A binder for the cell shape determination protein CcmA, from Pseudomonadota, has to grip a surface where many residues have no side chain to offer. Glycine-rich loops present stretches of polar backbone, with flexible methionines, histidines and threonines between them. The structures and binding effects described here all come from computation rather than experiment.

The target sequence is: MESHGGKIEGPFAVDRDLTIHGMVAGQATVRSGCRLVLRGTVTSDLVIEPGAYAAVHGMVNGTVINQGGHVEIHGMVGAVVDTAPSSRTVIAHGAVITRRT

The starting minibinder, of 83 residues, is: DEEEEEVIRTMALSLVDFVISEGSPEEKKEAEKIFEEMLELYRERGLTPADLFELGAKMENLTPEEALEELHRFLRRKRRRRR

Modelled complex:
Amino acid sequence: MESHGGKIEGPFAVDRDLTIHGMVAGQATVRSGCRLVLRGTVTSDLVIEPGAYAAVHGMVNGTVINQGGHVEIHGMVGAVVDTAPSSRTVIAHGAVITRRT
Amino acid sequence: DEEEEEVIRTMALSLVDFVISEGSPEEKKEAEKIFEEMLELYRERGLTPADLFELGAKMENLTPEEALEELHRFLRRKRRRRR
């Protein structure tokens, strides 16, 4: 899996399987059929398209907006919103969602 | 807690990693040192996940040099307030 450690100016589209261990300054969107492993920081929202996958081990300062993909949250995020019946968001033990307690 | 420490490690690394990737050799060394200091401070109970979360938001528009300055300022604040 390709990895990226620097800073990316958002909005940024994850259009291939990617590990990010740096920073997206702004919004990140995981396109359908693509897999993101986030070990870094997204400073705004993380959007998950239908059929996309994200594992969040780092931070999302905004909202994780799951529009129909599979999201696993192990790190810390501002909020989580599932917008479709097919949205599958798993909150792992030890994960923190700051806006809901 | 070993699970919480892993979360802290990942969060702390995420804050310095773009400096490690994009910084000068000197800036990379300083970022690695700051990373270890954050882990040490966490183990001494002087650092929380919320602290790192807030710090991430502040670093959105910073260059590597500016990020190191913000990180040093943050560490000085946490060490002073820890009494």

Binder helix 1 runs from target H93, across M76 and M59, to the G5–K7 segment, while helix 3 reaches from the same methionines to target K7. Each mutant is made from the best design so far, called the baseline.

Should the binder carry F53I, its predicted affinity falls sharply. In helix 3, F53 lies against target M59, V60, N61, M76, V77 and T98, and its backbone hydrogen-bonds to N61. The mutant cannot be placed reliably on the target, probably because the smaller, branched isoleucine cannot cover what the flat ring does.

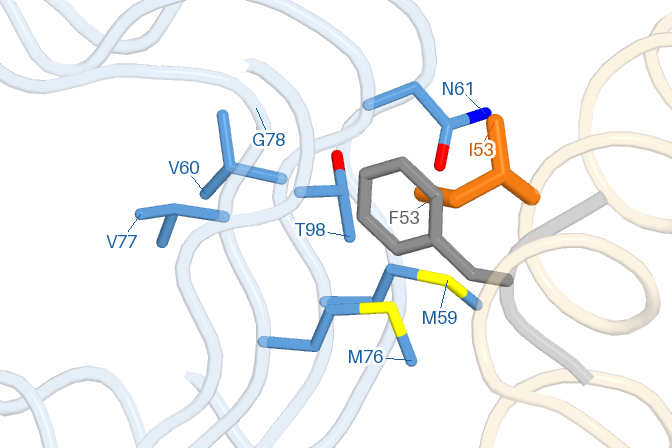
F53I beside target M59, N61 and M76, with the old side chain gray, the new one orange and target residues blue. The close-ups each come from a single predicted structure, whose polar contacts are dashed; the text goes by what most predictions agree on, which may be fewer bonds.

Carrying E3T and S14N, the binder is predicted to bind far worse than the baseline. In helix 1, E3 hydrogen-bonds to target H93, while S14 rests on target G40 and hydrogen-bonds to T41. No dependable complex emerges. Asparagine may crowd the glycine, or threonine may fall short of the histidine.

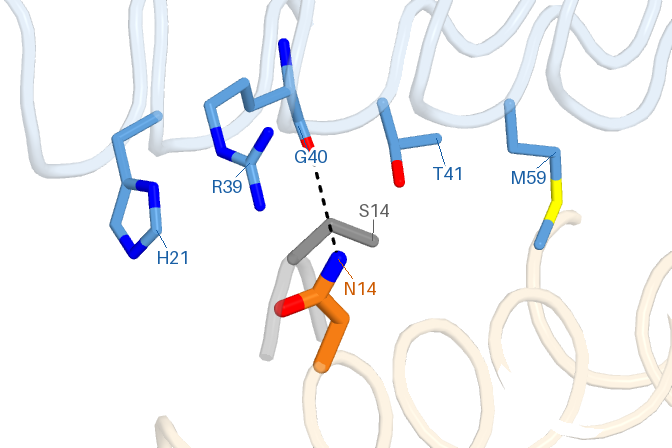
S14N beside target R39, G40 and T41.

The next substitution is F18E, and the computed outcome is a steep decline in binding. F18, in helix 1, covers target G6, K7 and M23. With glutamate the binding mode becomes uncertain, suggesting that this patch favors a nonpolar face over a countercharge for its lysine.

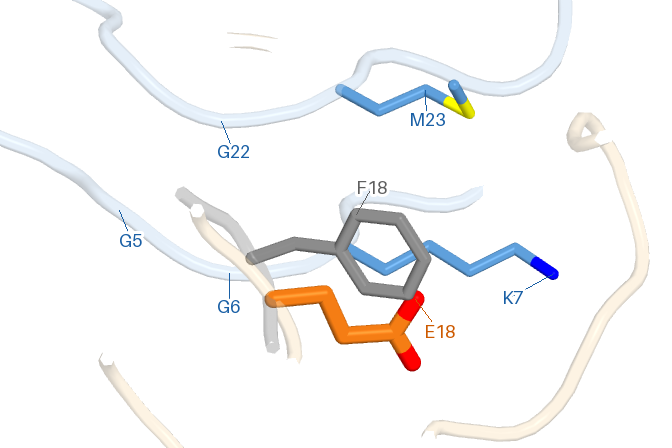
F18E beside target G6, K7 and M23.

Were the binder to take on F18Q, the expected result would be a large loss of binding. Again the model gives no trustworthy placement. Since glutamine is neutral, the likelier fault in both mutants is removal of the ring from target K7 and M23.

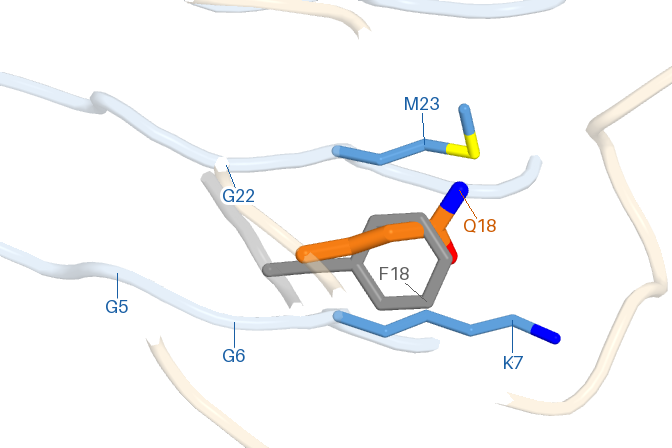
F18Q with target G6, K7 and M23.

With A57R, E60L and L62V, the binder's predicted affinity drops steeply. Binder A57 only grazes target N61, but E60, late in helix 3, contacts target A25 and hydrogen-bonds to T43. The backbones of binder E60 and loop residue L62 both bond to target K7. Leucine has no polar side chain for T43, and valine may distort the loop, but without a reliable mutant complex these remain conjectures.

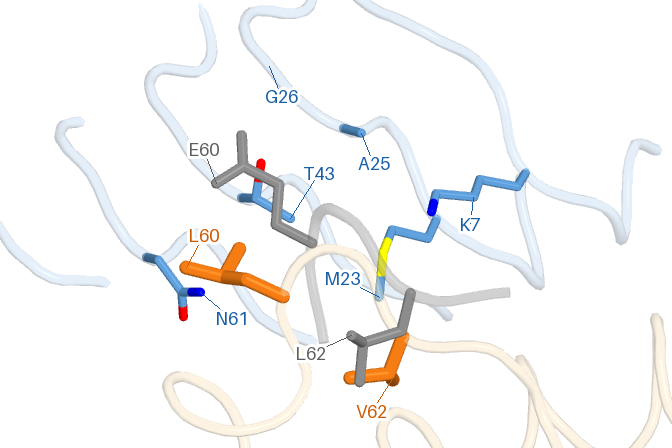
E60L and L62V beside target K7, A25 and T43.

Carrying F18W, the binder is modelled as binding better, and this mutant replaces the starting design as the baseline. Tryptophan keeps the contacts with target K7 and M23 and lies on G22 in place of G6. Its broader ring plausibly suits the flat backbone that glycine exposes. Binder S14 also gains a backbone hydrogen bond to target T41, although binder T10 and D17 lose their contacts with target R39 and H21, respectively.

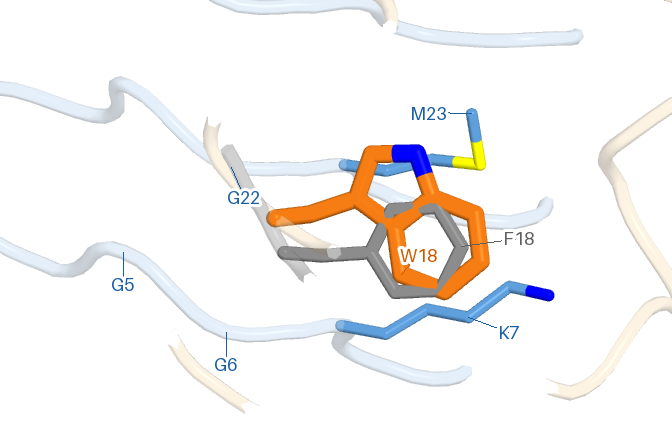
F18W beside target K7, G22 and M23.

The following mutant combines W18F with A57K, and predicted binding declines heavily. The restored phenylalanine touches target K7 and M23 but not G22, while lysine, like alanine, only brushes target N61. Binder D17 regains target H21, but the backbone bonds from binder S14 and F53 to target T41 and N61 disappear, as does the F53 contact with target G78. The smaller ring may seat the helices less well, though this pair cannot exclude a cost from the lysine.

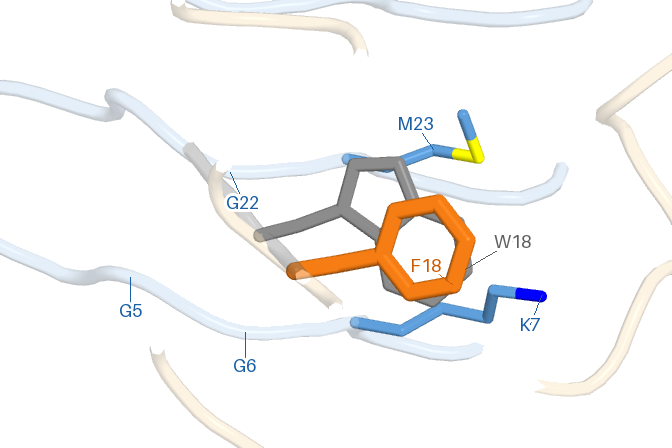
W18F beside target K7, G22 and M23.

Were the binder to take on V7L, S14G and G56A, the computed result would be improved binding, and all three enter the baseline. V7 hardly reaches target H74 and G94, whereas the longer leucine settles on G75. In helix 3, the new methyl of A56 meets target M59, which glycine scarcely touched. G14 gives up the serine's hydroxyl bond to target T41 and its close contact with G40. Better nonpolar packing may outweigh that loss, but no single substitution can be credited.

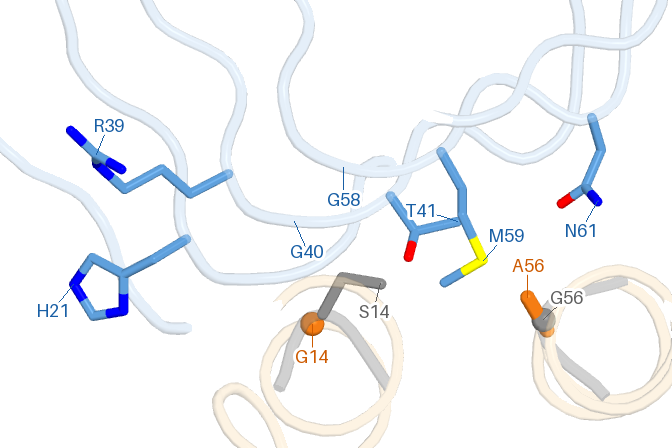
S14G and G56A beside target G40, T41 and M59.

Should the binder carry E22R and E60Q, its affinity is expected to fall greatly. Binder E22 lies against target G6 and K7 and hydrogen-bonds to the K7 backbone, whereas arginine keeps only G6. Q60 retains the bonds to target K7 and T43 but leaves A25, and binder M59 loses its backbone bond to target K7. Removing two negative charges and adding a positive one near that lysine probably contributes.

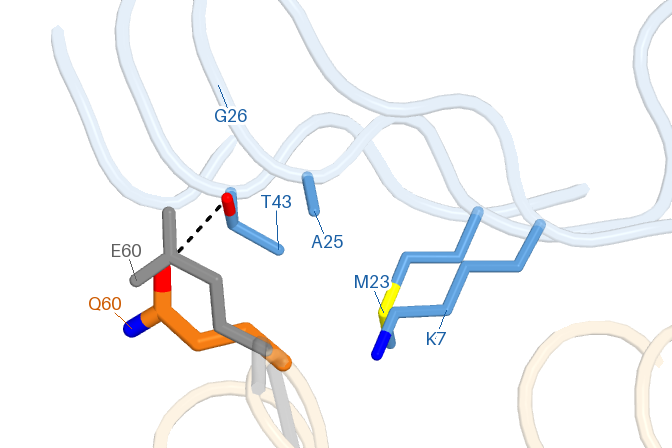
E60Q beside target K7, A25 and T43.

With D17E and S21Q, the binder is predicted to bind better than the baseline, and both substitutions are kept. Binder D17 has only marginal contact with target G5 and H21, while glutamate, one methylene longer, rests against both. Binder Q21 extends the serine's contact with target G5 to include G6. Added reach from helix 1 seems to help, although the two contributions are not separated.

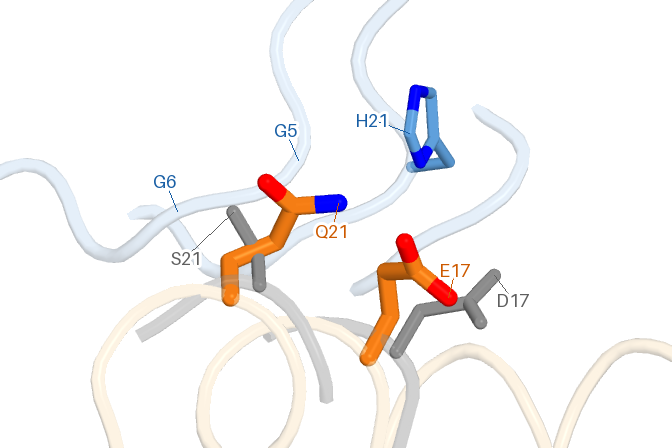
D17E and S21Q beside target G5, G6 and H21.

The substitution F74L is made next, and predicted binding is essentially unchanged. Neither side chain at this helix 4 position touches the target consistently. Binder M59 picks up a contact with target M23 without evident benefit, and the baseline keeps F74.

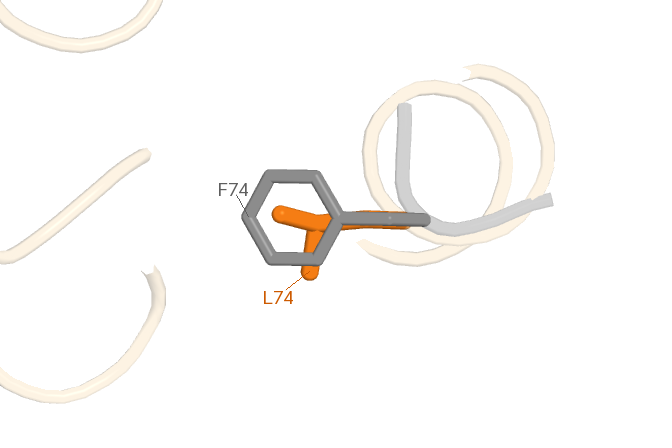
F74L, with no target residue close enough to be drawn.

Were the binder to take on A50R, no appreciable change in binding would be expected. Alanine, in helix 3, skims target M76, and arginine merely skims M76 and T98. The position appears peripheral enough to accommodate a long, charged side chain, and the substitution is not retained.

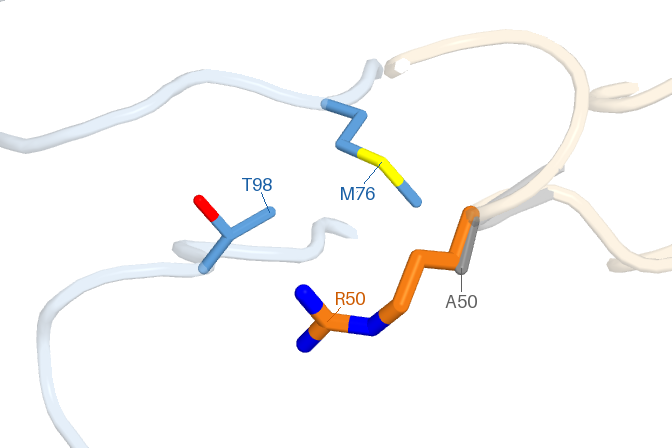
A50R beside target M76 and T98.

Should the binder carry M38I and A57K, its modelled affinity holds steady. Position 38, in helix 2, makes no lasting target contact with either side chain. K57 now lies against target N61 but also approaches target R99, so repulsion may offset the added contact. The baseline stands.

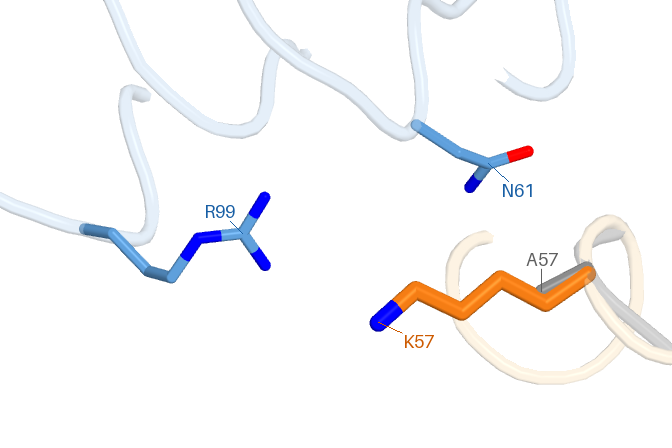
A57K beside target N61 and R99.

Carrying E22V and E60D, the binder is computed to bind much worse than the baseline. Valine loses the hydrogen bond to the target K7 backbone and hardly reaches G6 or K7. Aspartate preserves the glutamate's contacts with target K7, A25 and T43. The contacts therefore implicate binder position 22, though shortening residue 60 may also carry a cost.

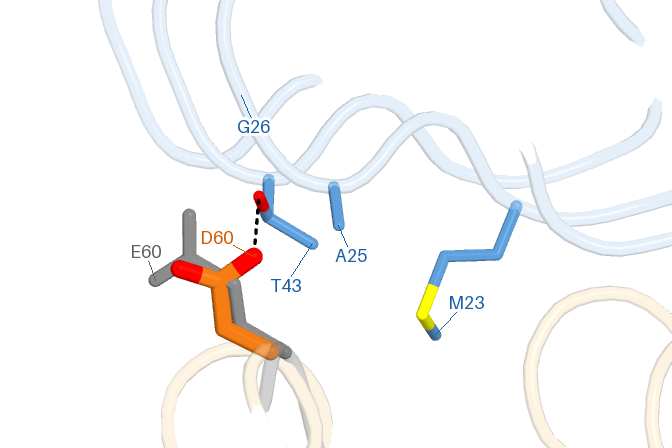
E60D beside target A25 and T43.

Another mutant pairs A50R with A57K, and the predicted outcome is no real change. R50 stays at the fringe of target M76, while K57 makes fuller contact with target N61 than alanine does. Neither forms a salt bridge with the target, and neither is carried forward.

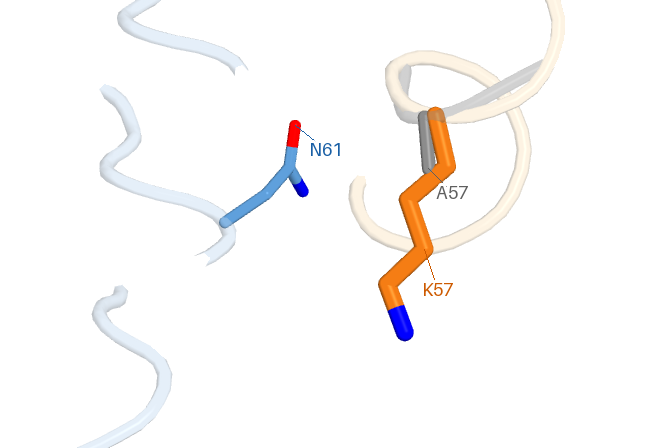
A57K beside target N61.

Were the binder to take on L62A, the modelled result would be a severe loss of binding. The backbone bond to target K7 survives, so the local contacts do not explain it. Farther away, binder G14 loses a backbone bond to target T41. Leucine may support the binder's own loop and helix packing, but that is only an inference.

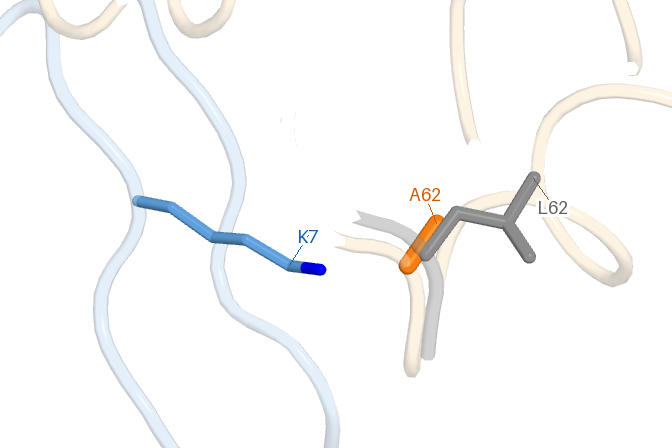
L62A beside target K7.

With E3L, predicted affinity stays about level, and the baseline is retained. Glutamate both touches and hydrogen-bonds to target H93, whereas leucine only touches it. A bond at this end of helix 1 probably competes with water and adds little, which hints that S14N was the costlier partner of E3T.

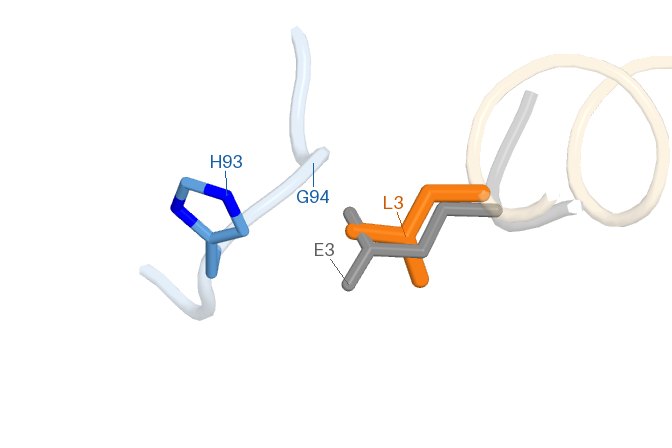
E3L beside target H93 and G94.

Carrying A57K alone, the binder is expected to bind like the baseline, which keeps its alanine. Lysine again turns a glancing contact with target N61 into a closer one, to no advantage. This neutrality points toward W18F as the cause of their earlier joint decline, although the baseline has changed since then.

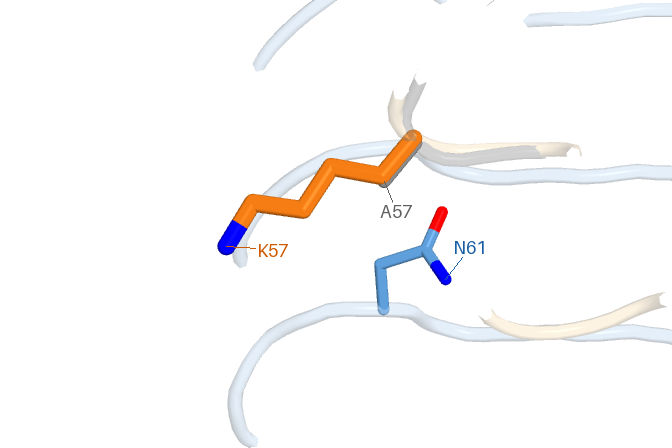
A57K with target N61.

The best design overall carries V7L, S14G, D17E, F18W, S21Q and G56A. Its interface is modelled with confidence, and it is predicted to bind far better than the starting design. Its sequence is: DEEEEELIRTMALGLVEWVIQEGSPEEKKEAEKIFEEMLELYRERGLTPADLFELAAKMENLTPEEALEELHRFLRRKRRRRR

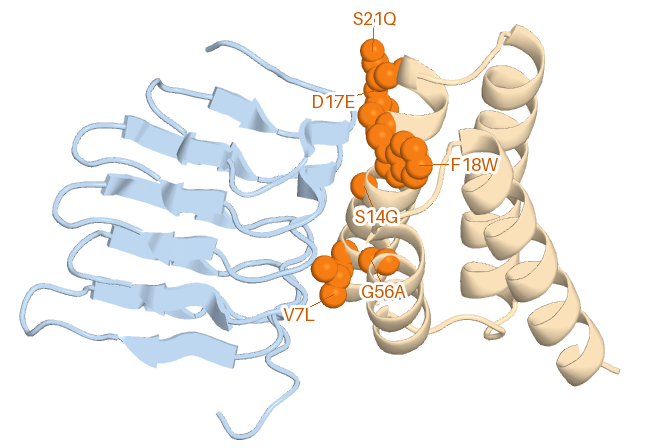
The final complex, with the target pale blue, the binder pale orange and side chains that differ from the start as orange spheres.

The predictions favor a binder with two aromatic anchors: phenylalanine at position 53, over target M59 and M76, and tryptophan at 18, over target G6, K7 and M23. Around them, binder M11 and L15 meet target M59. Leucine at 7, glycine at 14 and alanine at 56 are favored as a group, as are the longer polar side chains E17 and Q21 along the target's glycines. The main polar anchor is target K7, held by binder E22 and the backbones of binder M59, E60 and L62, with E60 also bonding to target T43.

The same predictions argue against isoleucine at binder position 53, glutamate or glutamine at 18, and alanine at 62. On the weaker evidence of combined substitutions, they also discourage asparagine at 14 and replacement of the glutamates at 22 and 60. Leucine at 3 or 74, arginine at 50 and lysine at 57 are tolerated but bring no predicted gain.